# Editing an antibody against a putative tail fiber protein

The target was the putative tail fiber protein gp53-like C-terminal domain-containing protein from Brucella pseudogrignonensis, possibly one domain of it: MGGVDNAAYKKLPGGLIFQTGSVTQTGTDYRINFPSAFPTACMWVKARSTYPIEGIQYLGIATTGKTASGVDIRVRNMVNGGTVQPQGSVPVEWFAVGY

The binder was an antibody Fv, with each chain numbered sequentially from its first residue: VH: QVKLQQSGAEFVKAGASVKLSCKTSGYTRYGFAIHWVKQSPGQGLEWIGEIDTYYGIPNYNQKFKGKATLTVDKSSSTAYMHLNSLTSEDSAVYYCTSYYGYSQSWGQGTTVTVSS VL: DIELTQSPLSLPVSLGDQASISCTSSQSLTNSEGNAILHWYLQKPGQSPKLLIYTASNRESGVPDRFSGSGSGTDFTLKISRVEAADLGIYFCSQIYLQPVTFGGGTKLEIK

A model of the two together, with the target as the first chain:
Amino acid sequence: MGGVDNAAYKKLPGGLIFQTGSVTQTGTDYRINFPSAFPTACMWVKARSTYPIEGIQYLGIATTGKTASGVDIRVRNMVNGGTVQPQGSVPVEWFAVGY
Amino acid sequence: QVKLQQSGAEFVKAGASVKLSCKTSGYTRYGFAIHWVKQSPGQGLEWIGEIDTYYGIPNYNQKFKGKATLTVDKSSSTAYMHLNSLTSEDSAVYYCTSYYGYSQSWGQGTTVTVSS
Amino acid sequence: DIELTQSPLSLPVSLGDQASISCTSSQSLTNSEGNAILHWYLQKPGQSPKLLIYTASNRESGVPDRFSGSGSGTDFTLKISRVEAADLGIYFCSQIYLQPVTFGGGTKLEIK
């Protein structure tokens, strides 16, 4: 089981499972695998950058294509009044809920 | 445009260590990583790892854990790669590279030659 | 690790020929938005690699339109419609979709 930092796995009544982790990844558009696949489905996943927002810059992180085993991450930088640019190699923390 | 300037060639004996540098210049402020890539004679390219320039958090290819150590010095805008316990298999050209936007810059490469 | 297999390993050509280079991935590189996270590089003799094509089919700024990339999933192709002397060197594909970053073994484009 490689590449998992600060991972947590917790089971609640009713079969809900929480998983968390962090990653620094080379690309601007990449996939992460959860430490354990959800037995049935990933219901929600949220990711954020730990980089501070300074001045008029903003980092946007999207999650798409979630499955029981993972999710695609997309990172973009926007300067107020400028254009959206891809942004790579930022630390990302994520959490997922499923069953 | 980000520019990457690497340190000069290294000629070292087996068992020694070497520290390679990659000085960055340019105007990107919003975090980029310095990646390190090995090119062995007659072989393709291997990704060693990366290190983000804001927190200095490295991320390694498992193959190179224990061999390579990545650090950054923010005050000089310089990334470093330390290679320990050198063998002839470590003789290669080592590149640093970085992405910004849709573009990518590569350093000129540093040749490391390990003698028996 | 995702393996990338290039073919051919050596591609002798005459100037003006069309050239075609294949890269096959052990796993799909197409993300949920339909983008294949595969890049092509050219390393000219004595130089560092330089990005040619990002995300399978997008030319990097300054790359002539005689270079084109195509493919999705696991199979990718780089084509050069009319080879010029400046195009000679070693071509690599690379994926940065899933760590560790991996490269193909390279294809040397050379004069017959």

Every structure and every change in binding reported here was computed by a model; none of it was measured.

## Trial 1: heavy-chain G31I and light-chain N31K

We began with two swaps in the first loops of the two chains. Heavy-chain G31, in CDR-H1, only grazed target Y51 and Q87. Light-chain N31, in CDR-L1, sat near target D29 and D72 without gripping either.

The pair, heavy-chain G31I with light-chain N31K, was predicted to weaken binding, and by a large margin. The starting design remained the working design. The model settled on no reliable arrangement for the variant, so there were no new contacts to read. A lysine near two aspartates sounds attractive on charge alone, but that did not rescue this pair, and we can't say which swap did the harm.

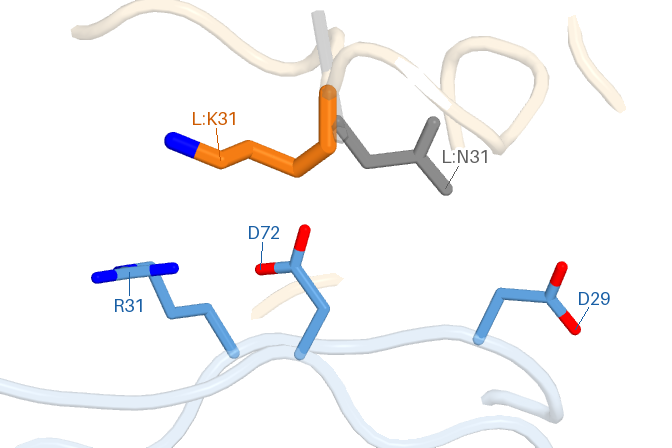
Light-chain N31K near target D29, R31 and D72, with the old side chain in gray, the new one in orange and the target's residues in blue. These views use one predicted model apiece and draw its polar contacts as dashes; the discussion ignores those that don't recur across predictions.

## Trial 2: light-chain E33D and Q99S

Next came two light-chain swaps. E33, in CDR-L1, formed a salt bridge with target R74 and packed against T64, but its negative charge also lay close to D29. Q99, in CDR-L3, hydrogen-bonded to target Q25 and packed against it.

With E33D and Q99S introduced, the predicted verdict for binding was no change, and the working design stayed as it was. D33 kept the salt bridge and the awkward closeness to D29, but lost the packing on T64. S99 only brushed Q25. Keeping the acid probably preserved the main attraction to R74, while the shorter side chains reached less.

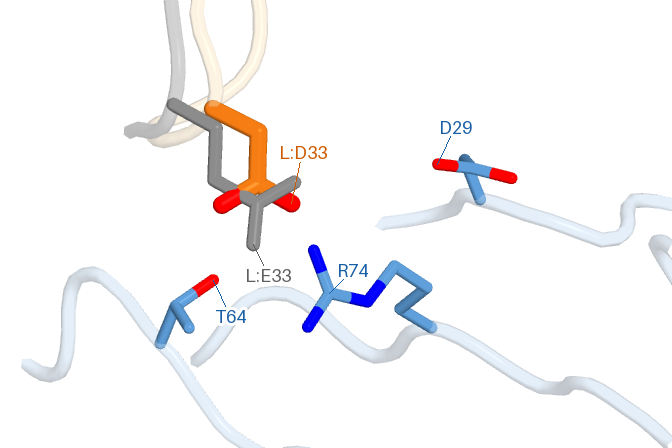
Light-chain E33D beside target D29, T64 and R74.

## Trial 3: light-chain N31H

We returned to light-chain position 31, this time with a single swap. N31 still made only passing contact with target D29 and D72.

For the binder carrying N31H, association with the target was predicted to be favored over the working design. H31 was carried forward. It packed on D29, Y30 and D72, and its side chain hydrogen-bonded to the backbone of I73. Nearby, light-chain S32 packed on D72 and E33 on R74, while I96 lost its packing on G27. The likely reason is that histidine's larger, aromatic side chain filled space that asparagine left open, and could still hydrogen-bond.

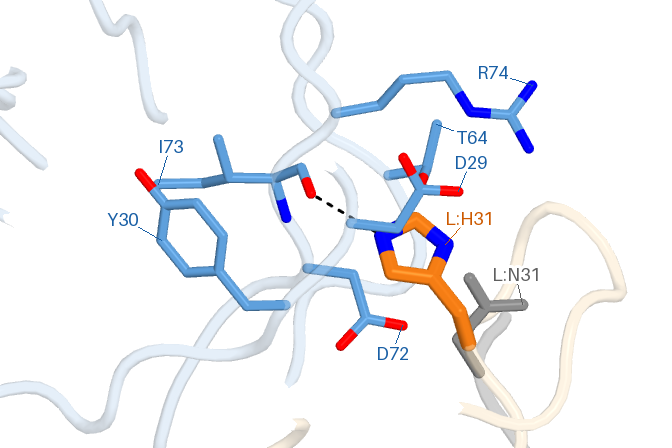
Light-chain N31H among target D29, Y30, T64, D72, I73 and R74.

## Trial 4: heavy-chain F32L and light-chain Y97N

Heavy-chain F32, in CDR-H1, lightly touched target Y51 and S89. Light-chain Y97, in CDR-L3, was far busier: it packed on Y30, R31 and D72, paired backbone to backbone with R31, and hydrogen-bonded to D72.

The variant with F32L and Y97N was scored against the working design, and its predicted binding was judged much worse. Neither swap was kept. Again the model gave no dependable pose, so the contacts couldn't explain the loss or divide the blame. Losing the aromatic ring at 97 was one plausible contributor, but this pair alone couldn't prove it.

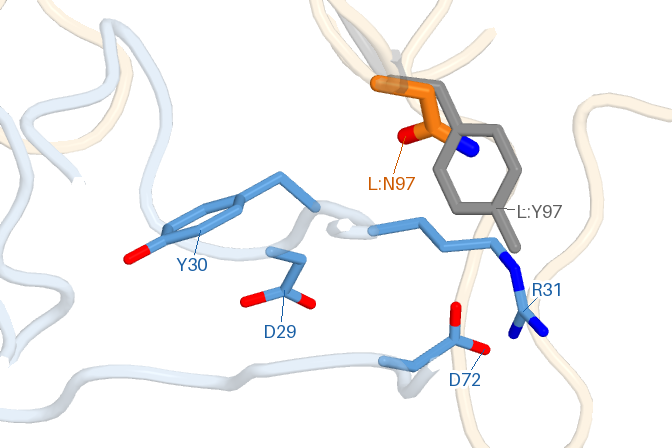
Light-chain Y97N laid onto the earlier design's pose, with target D29, Y30, R31 and D72.

## Trial 5: heavy-chain Y30K and H35R

Both of these swaps fell in CDR-H1. Y30 packed on target Q57 and hydrogen-bonded to it. H35 packed on T26.

When Y30K and H35R were modeled together, the complex with the target was predicted to be stabilized. Both entered the working design. K30 now packed on P52 and E54, and R35 added a hydrogen bond to T26 while still packing there. Heavy-chain R29 gained hydrogen bonds to the backbone of G88 and S89, and the backbone of F32 bonded to Y51. Some packing by heavy-chain E50 and Y55 was lost. A positive lysine beside the negative E54 is a sensible match, though the pair was never split, so the credit is shared.

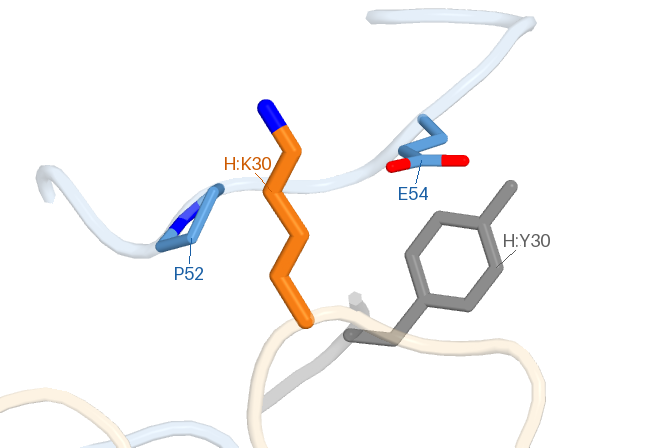
Heavy-chain Y30K near target P52 and E54, with the old binder laid onto the new pose.

## Trial 6: heavy-chain A33N and T53W

Heavy-chain A33, in CDR-H1, packed on target T26 and S89, and its backbone hydrogen-bonded to S89. T53, in CDR-H2, barely reached Y51.

A33N together with T53W was predicted to weaken binding, so the working design was unchanged. N33 made only loose contacts around T24 to T26 and S89, and W53 found no lasting partner on the target. Heavy-chain K30 gained a salt bridge with E54, but the R29 and F32 hydrogen bonds from the previous trial disappeared. One reading is that the bulkier, polar asparagine fitted poorly where a small alanine had packed; the tryptophan's share is unknown.

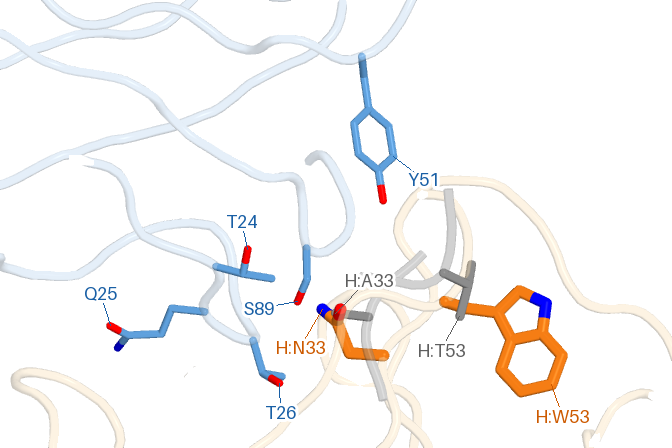
Heavy-chain A33N and T53W around target T24, Q25, T26, Y51 and S89.

## Trial 7: light-chain I96N

Light-chain I96, in CDR-L3, met the target through its backbone, which hydrogen-bonded to Q25.

With I96N introduced alone, the predicted verdict for binding was no change, and I96 stayed in the working design. N96 made the same backbone bond, though heavy-chain A33 lost its own to S89. Since the contact at 96 didn't depend on the side chain, a greasy residue and a polar one could plausibly serve equally well.

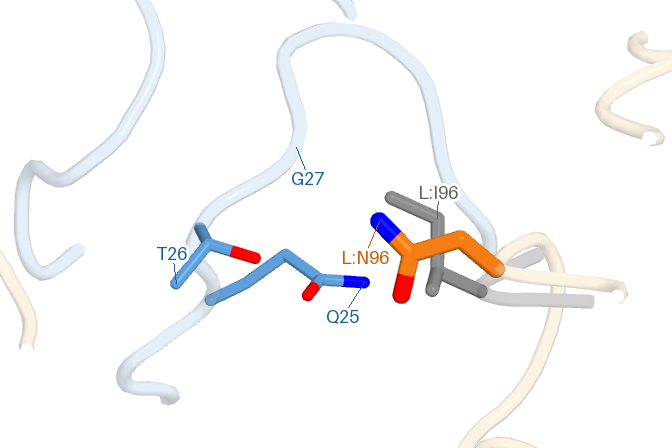
Light-chain I96N near target Q25, T26 and G27.

## Trial 8: heavy-chain N59Q and light-chain H31K

Heavy-chain N59, in CDR-H2, packed on target D5 and bonded to it through its backbone. Light-chain H31 held the contacts it had brought in: packing on D29, Y30 and D72, and a bond to the backbone of I73.

For the binder carrying N59Q and H31K, association was predicted to be strongly disfavored relative to the working design. Both swaps were dropped. No trustworthy pose came out, so the cause stayed open. Lysine at light-chain 31 had now appeared in two poor pairs, each time with a different partner, which is suggestive but not isolated.

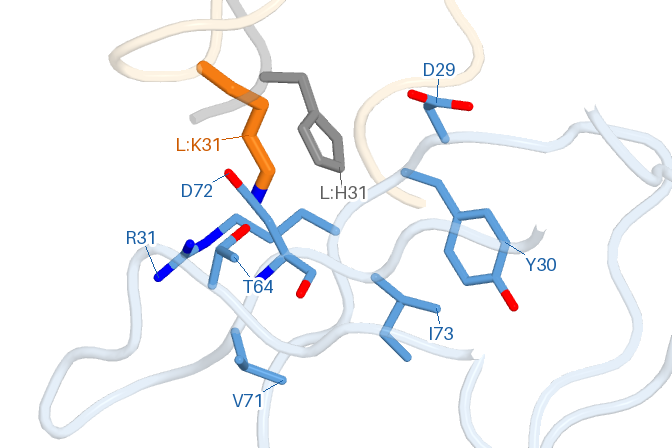
Light-chain H31K laid onto the earlier design's pose, with target D29, Y30, R31, T64, V71, D72 and I73.

## Trial 9: heavy-chain I57K and light-chain E33L

Heavy-chain I57, in CDR-H2, bonded through its backbone to target T24. Light-chain E33 packed on R74 and held it in a salt bridge.

The variant with I57K and E33L was scored against the working design, and its predicted binding was judged equivalent. It was not carried forward. K57 only skimmed N6 and T24. L33 gave up the salt bridge but packed on T64 and R74, and light-chain S32 gained a bond to the backbone of T64. Perhaps leucine's greasy contact made up for the lost charge pairing.

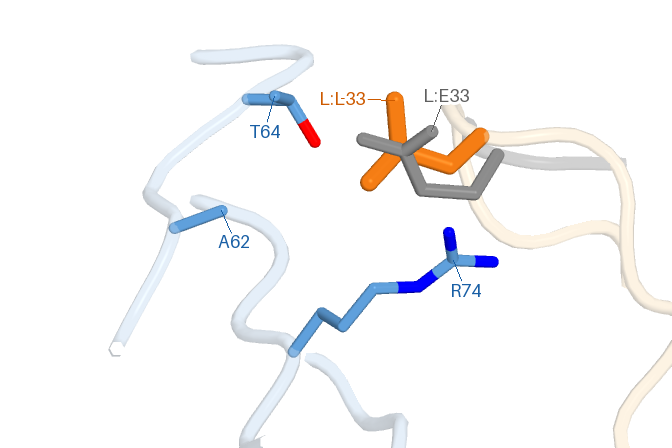
Light-chain E33L beside target A62, T64 and R74.

## Trial 10: heavy-chain Y55L and light-chain L98S

Heavy-chain Y55, in CDR-H2, hydrogen-bonded to the backbone of target T50 and packed on Y51. Light-chain L98, in CDR-L3, packed on R31 and I32.

When Y55L and L98S were modeled, the complex was predicted to be destabilized, and the working design stood. L55 packed on Y51 and P91 but lost the bond to T50, as expected of a side chain that cannot hydrogen-bond. S98 traded its packing for a bond to N33. The R29 and F32 bonds also vanished. Either swap could have been responsible.

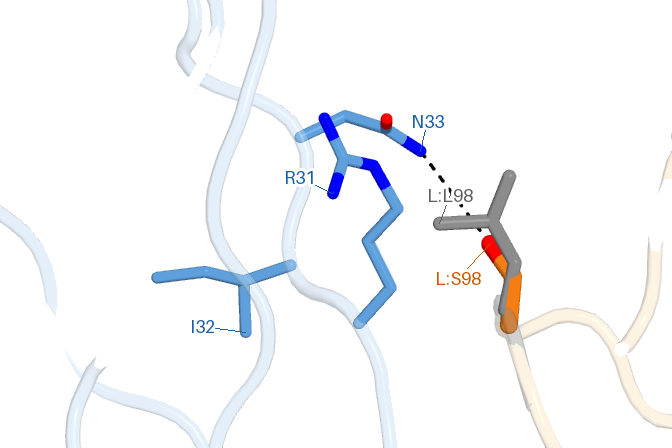
Light-chain L98S near target R31, I32 and N33.

## Trial 11: heavy-chain Y99H and light-chain I96N

Light-chain I96N came back, now with a partner. Heavy-chain Y99, in CDR-H3, packed on target T26 and bonded through its backbone to S89. I96 still used its backbone to reach Q25.

Y99H with I96N was predicted to improve binding, and both swaps joined the working design. Yet H99 and N96 kept the direct contacts of the residues they replaced. Heavy-chain E50 gained a hydrogen bond to T26, while A33 and R35 lost some contacts. The contacts don't clearly explain the gain. I96N alone had made no difference, so Y99H, or the combination, seems to have mattered.

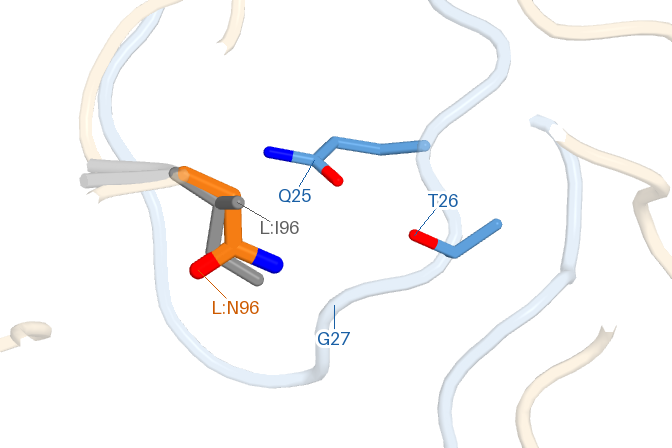
Light-chain I96N, here paired with heavy-chain Y99H, near target Q25, T26 and G27.

## Trial 12: light-chain Y97N

Here Y97N was tried on its own. Y97 still packed on target Y30, R31 and D72, hydrogen-bonded to D72, and paired with the backbone of R31.

With Y97N introduced, the predicted verdict for binding was a large impairment, and Y97 stayed. N97 kept the backbone pairing with R31 but lost all the packing and the bond to D72. With only one swap made, the inference is firmer: the tyrosine's large aromatic side chain mattered, and the backbone contact couldn't replace it.

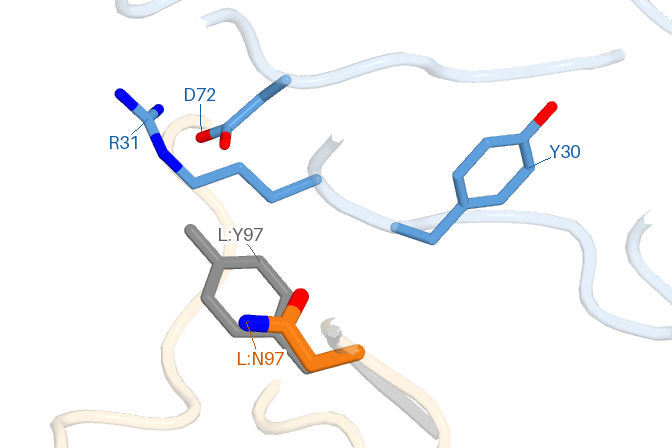
Light-chain Y97N beside target Y30, R31 and D72.

## Trial 13: heavy-chain G31M and light-chain E33L

Heavy-chain G31 grazed target Y51 and S89. Light-chain E33 hydrogen-bonded to T64, and packed on and salt-bridged R74.

For the binder carrying G31M and E33L, association was predicted to be on par with the working design, which was kept. M31 packed on Y51, V90 and P91, and L33 on T64 and R74. Against that, the R29 and F32 bonds were lost again, this time without a net penalty. The new greasy contacts may have offset the lost polar ones.

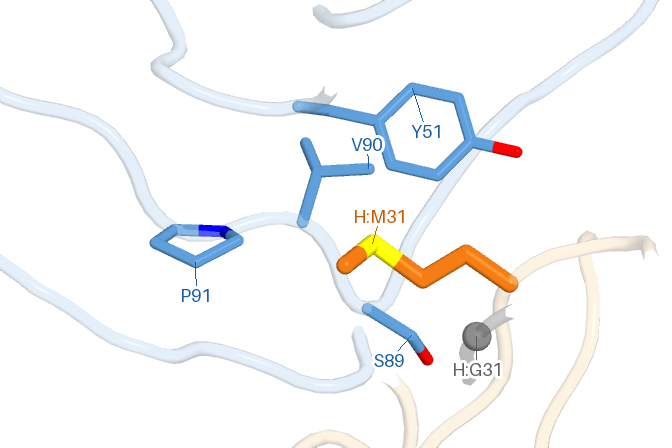
Heavy-chain G31M near target Y51, S89, V90 and P91, with the old binder laid onto the new pose.

## Trial 14: heavy-chain I51Q and light-chain N35I

Heavy-chain I51, in CDR-H2, just touched target T24. Light-chain N35, in CDR-L1, just touched D29.

The variant with I51Q and N35I was scored against the working design, and its predicted binding was judged equivalent. Neither swap was adopted. Q51 did no more than I51 had, while I35 packed on D29. Both positions lay at the margin of the contact, which probably explains the small effect.

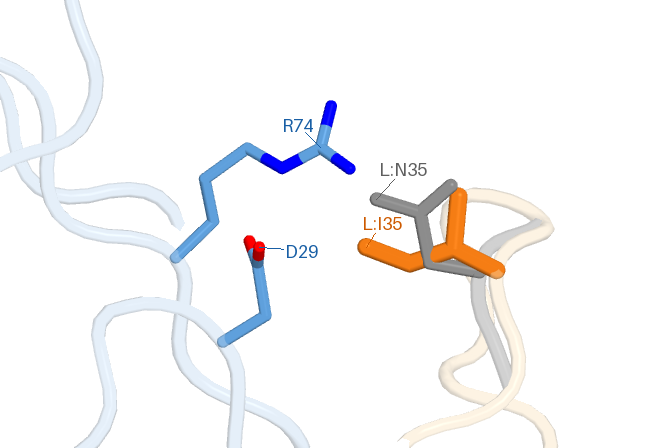
Light-chain N35I near target D29 and R74.

## Trial 15: light-chain H31N and E33D

Two CDR-L1 swaps remained on the same strip of target. H31 packed on D29, Y30 and D72 and bonded to the backbone of I73. E33 bonded to T64 and salt-bridged R74.

When H31N and E33D were modeled, the complex was predicted to be destabilized, and both original residues stayed. N31 fell back to glancing contact with D29 and D72. D33 kept the salt bridge but lost the bond to T64 and again sat close to D29. Losing histidine's broader contact is the likelier cause, given the single swap at 31 earlier, though the pair doesn't prove it.

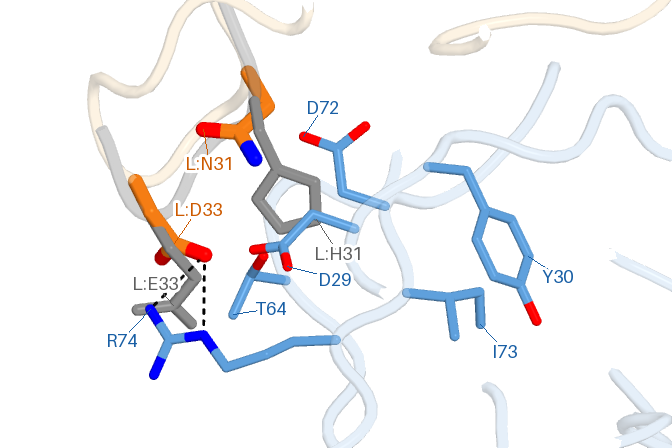
Light-chain H31N and E33D among target D29, Y30, T64, D72, I73 and R74.

## The design that came through

The best design was the one from the Y99H and I96N trial. It carried heavy-chain Y30K, H35R and Y99H, and light-chain N31H and I96N, and its predicted binding was far better than the starting design's: VH: QVKLQQSGAEFVKAGASVKLSCKTSGYTRKGFAIRWVKQSPGQGLEWIGEIDTYYGIPNYNQKFKGKATLTVDKSSSTAYMHLNSLTSEDSAVYYCTSHYGYSQSWGQGTTVTVSS VL: DIELTQSPLSLPVSLGDQASISCTSSQSLTHSEGNAILHWYLQKPGQSPKLLIYTASNRESGVPDRFSGSGSGTDFTLKISRVEAADLGIYFCSQNYLQPVTFGGGTKLEIK

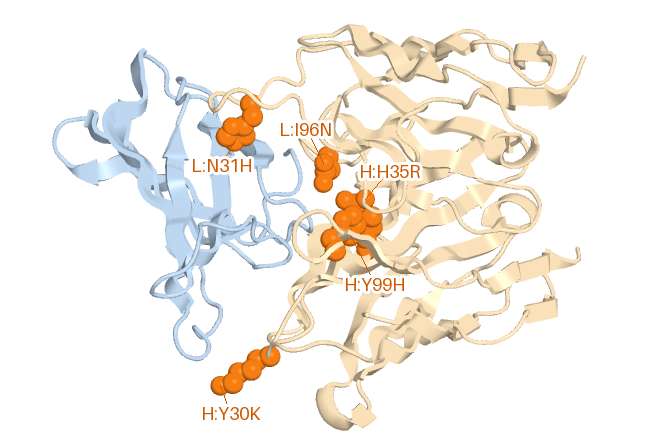
The whole final complex, with the target in pale blue, the binder in pale orange, and the side chains that differ from the start as orange spheres.

## What this target wants from a binder

The predictions favor a light chain that grips the strand residues D29, Y30, R31, D72 and R74. Position 97 gave the clearest lesson: keep the tyrosine, because a small polar residue lost badly even on its own. At 31, histidine beat asparagine in a clean comparison. Lysine is best avoided there, with the caution that it was only tried in pairs. At 33, glutamate and leucine looked interchangeable in the pairs tested, so the salt bridge to R74 appeared useful but not essential. At 96, the backbone did the work and the side chain was flexible.

On the heavy chain, the predictions favor lysine at 30, near E54, and arginine at 35, bonding to T26, though these were only tested together. Histidine at 99 is worth keeping, with its benefit not fully separated from N96. Small alanine at 33 and tyrosine at 55 look like sound choices, as does leucine at light-chain 98, but the evidence against their replacements came from pairs.

Two habits follow. Don't trust charge alone: lysine beside aspartates did not help at light-chain 31. And don't count hydrogen bonds in isolation: those from heavy-chain R29 and F32 vanished in weaker variants, but also in one that held level.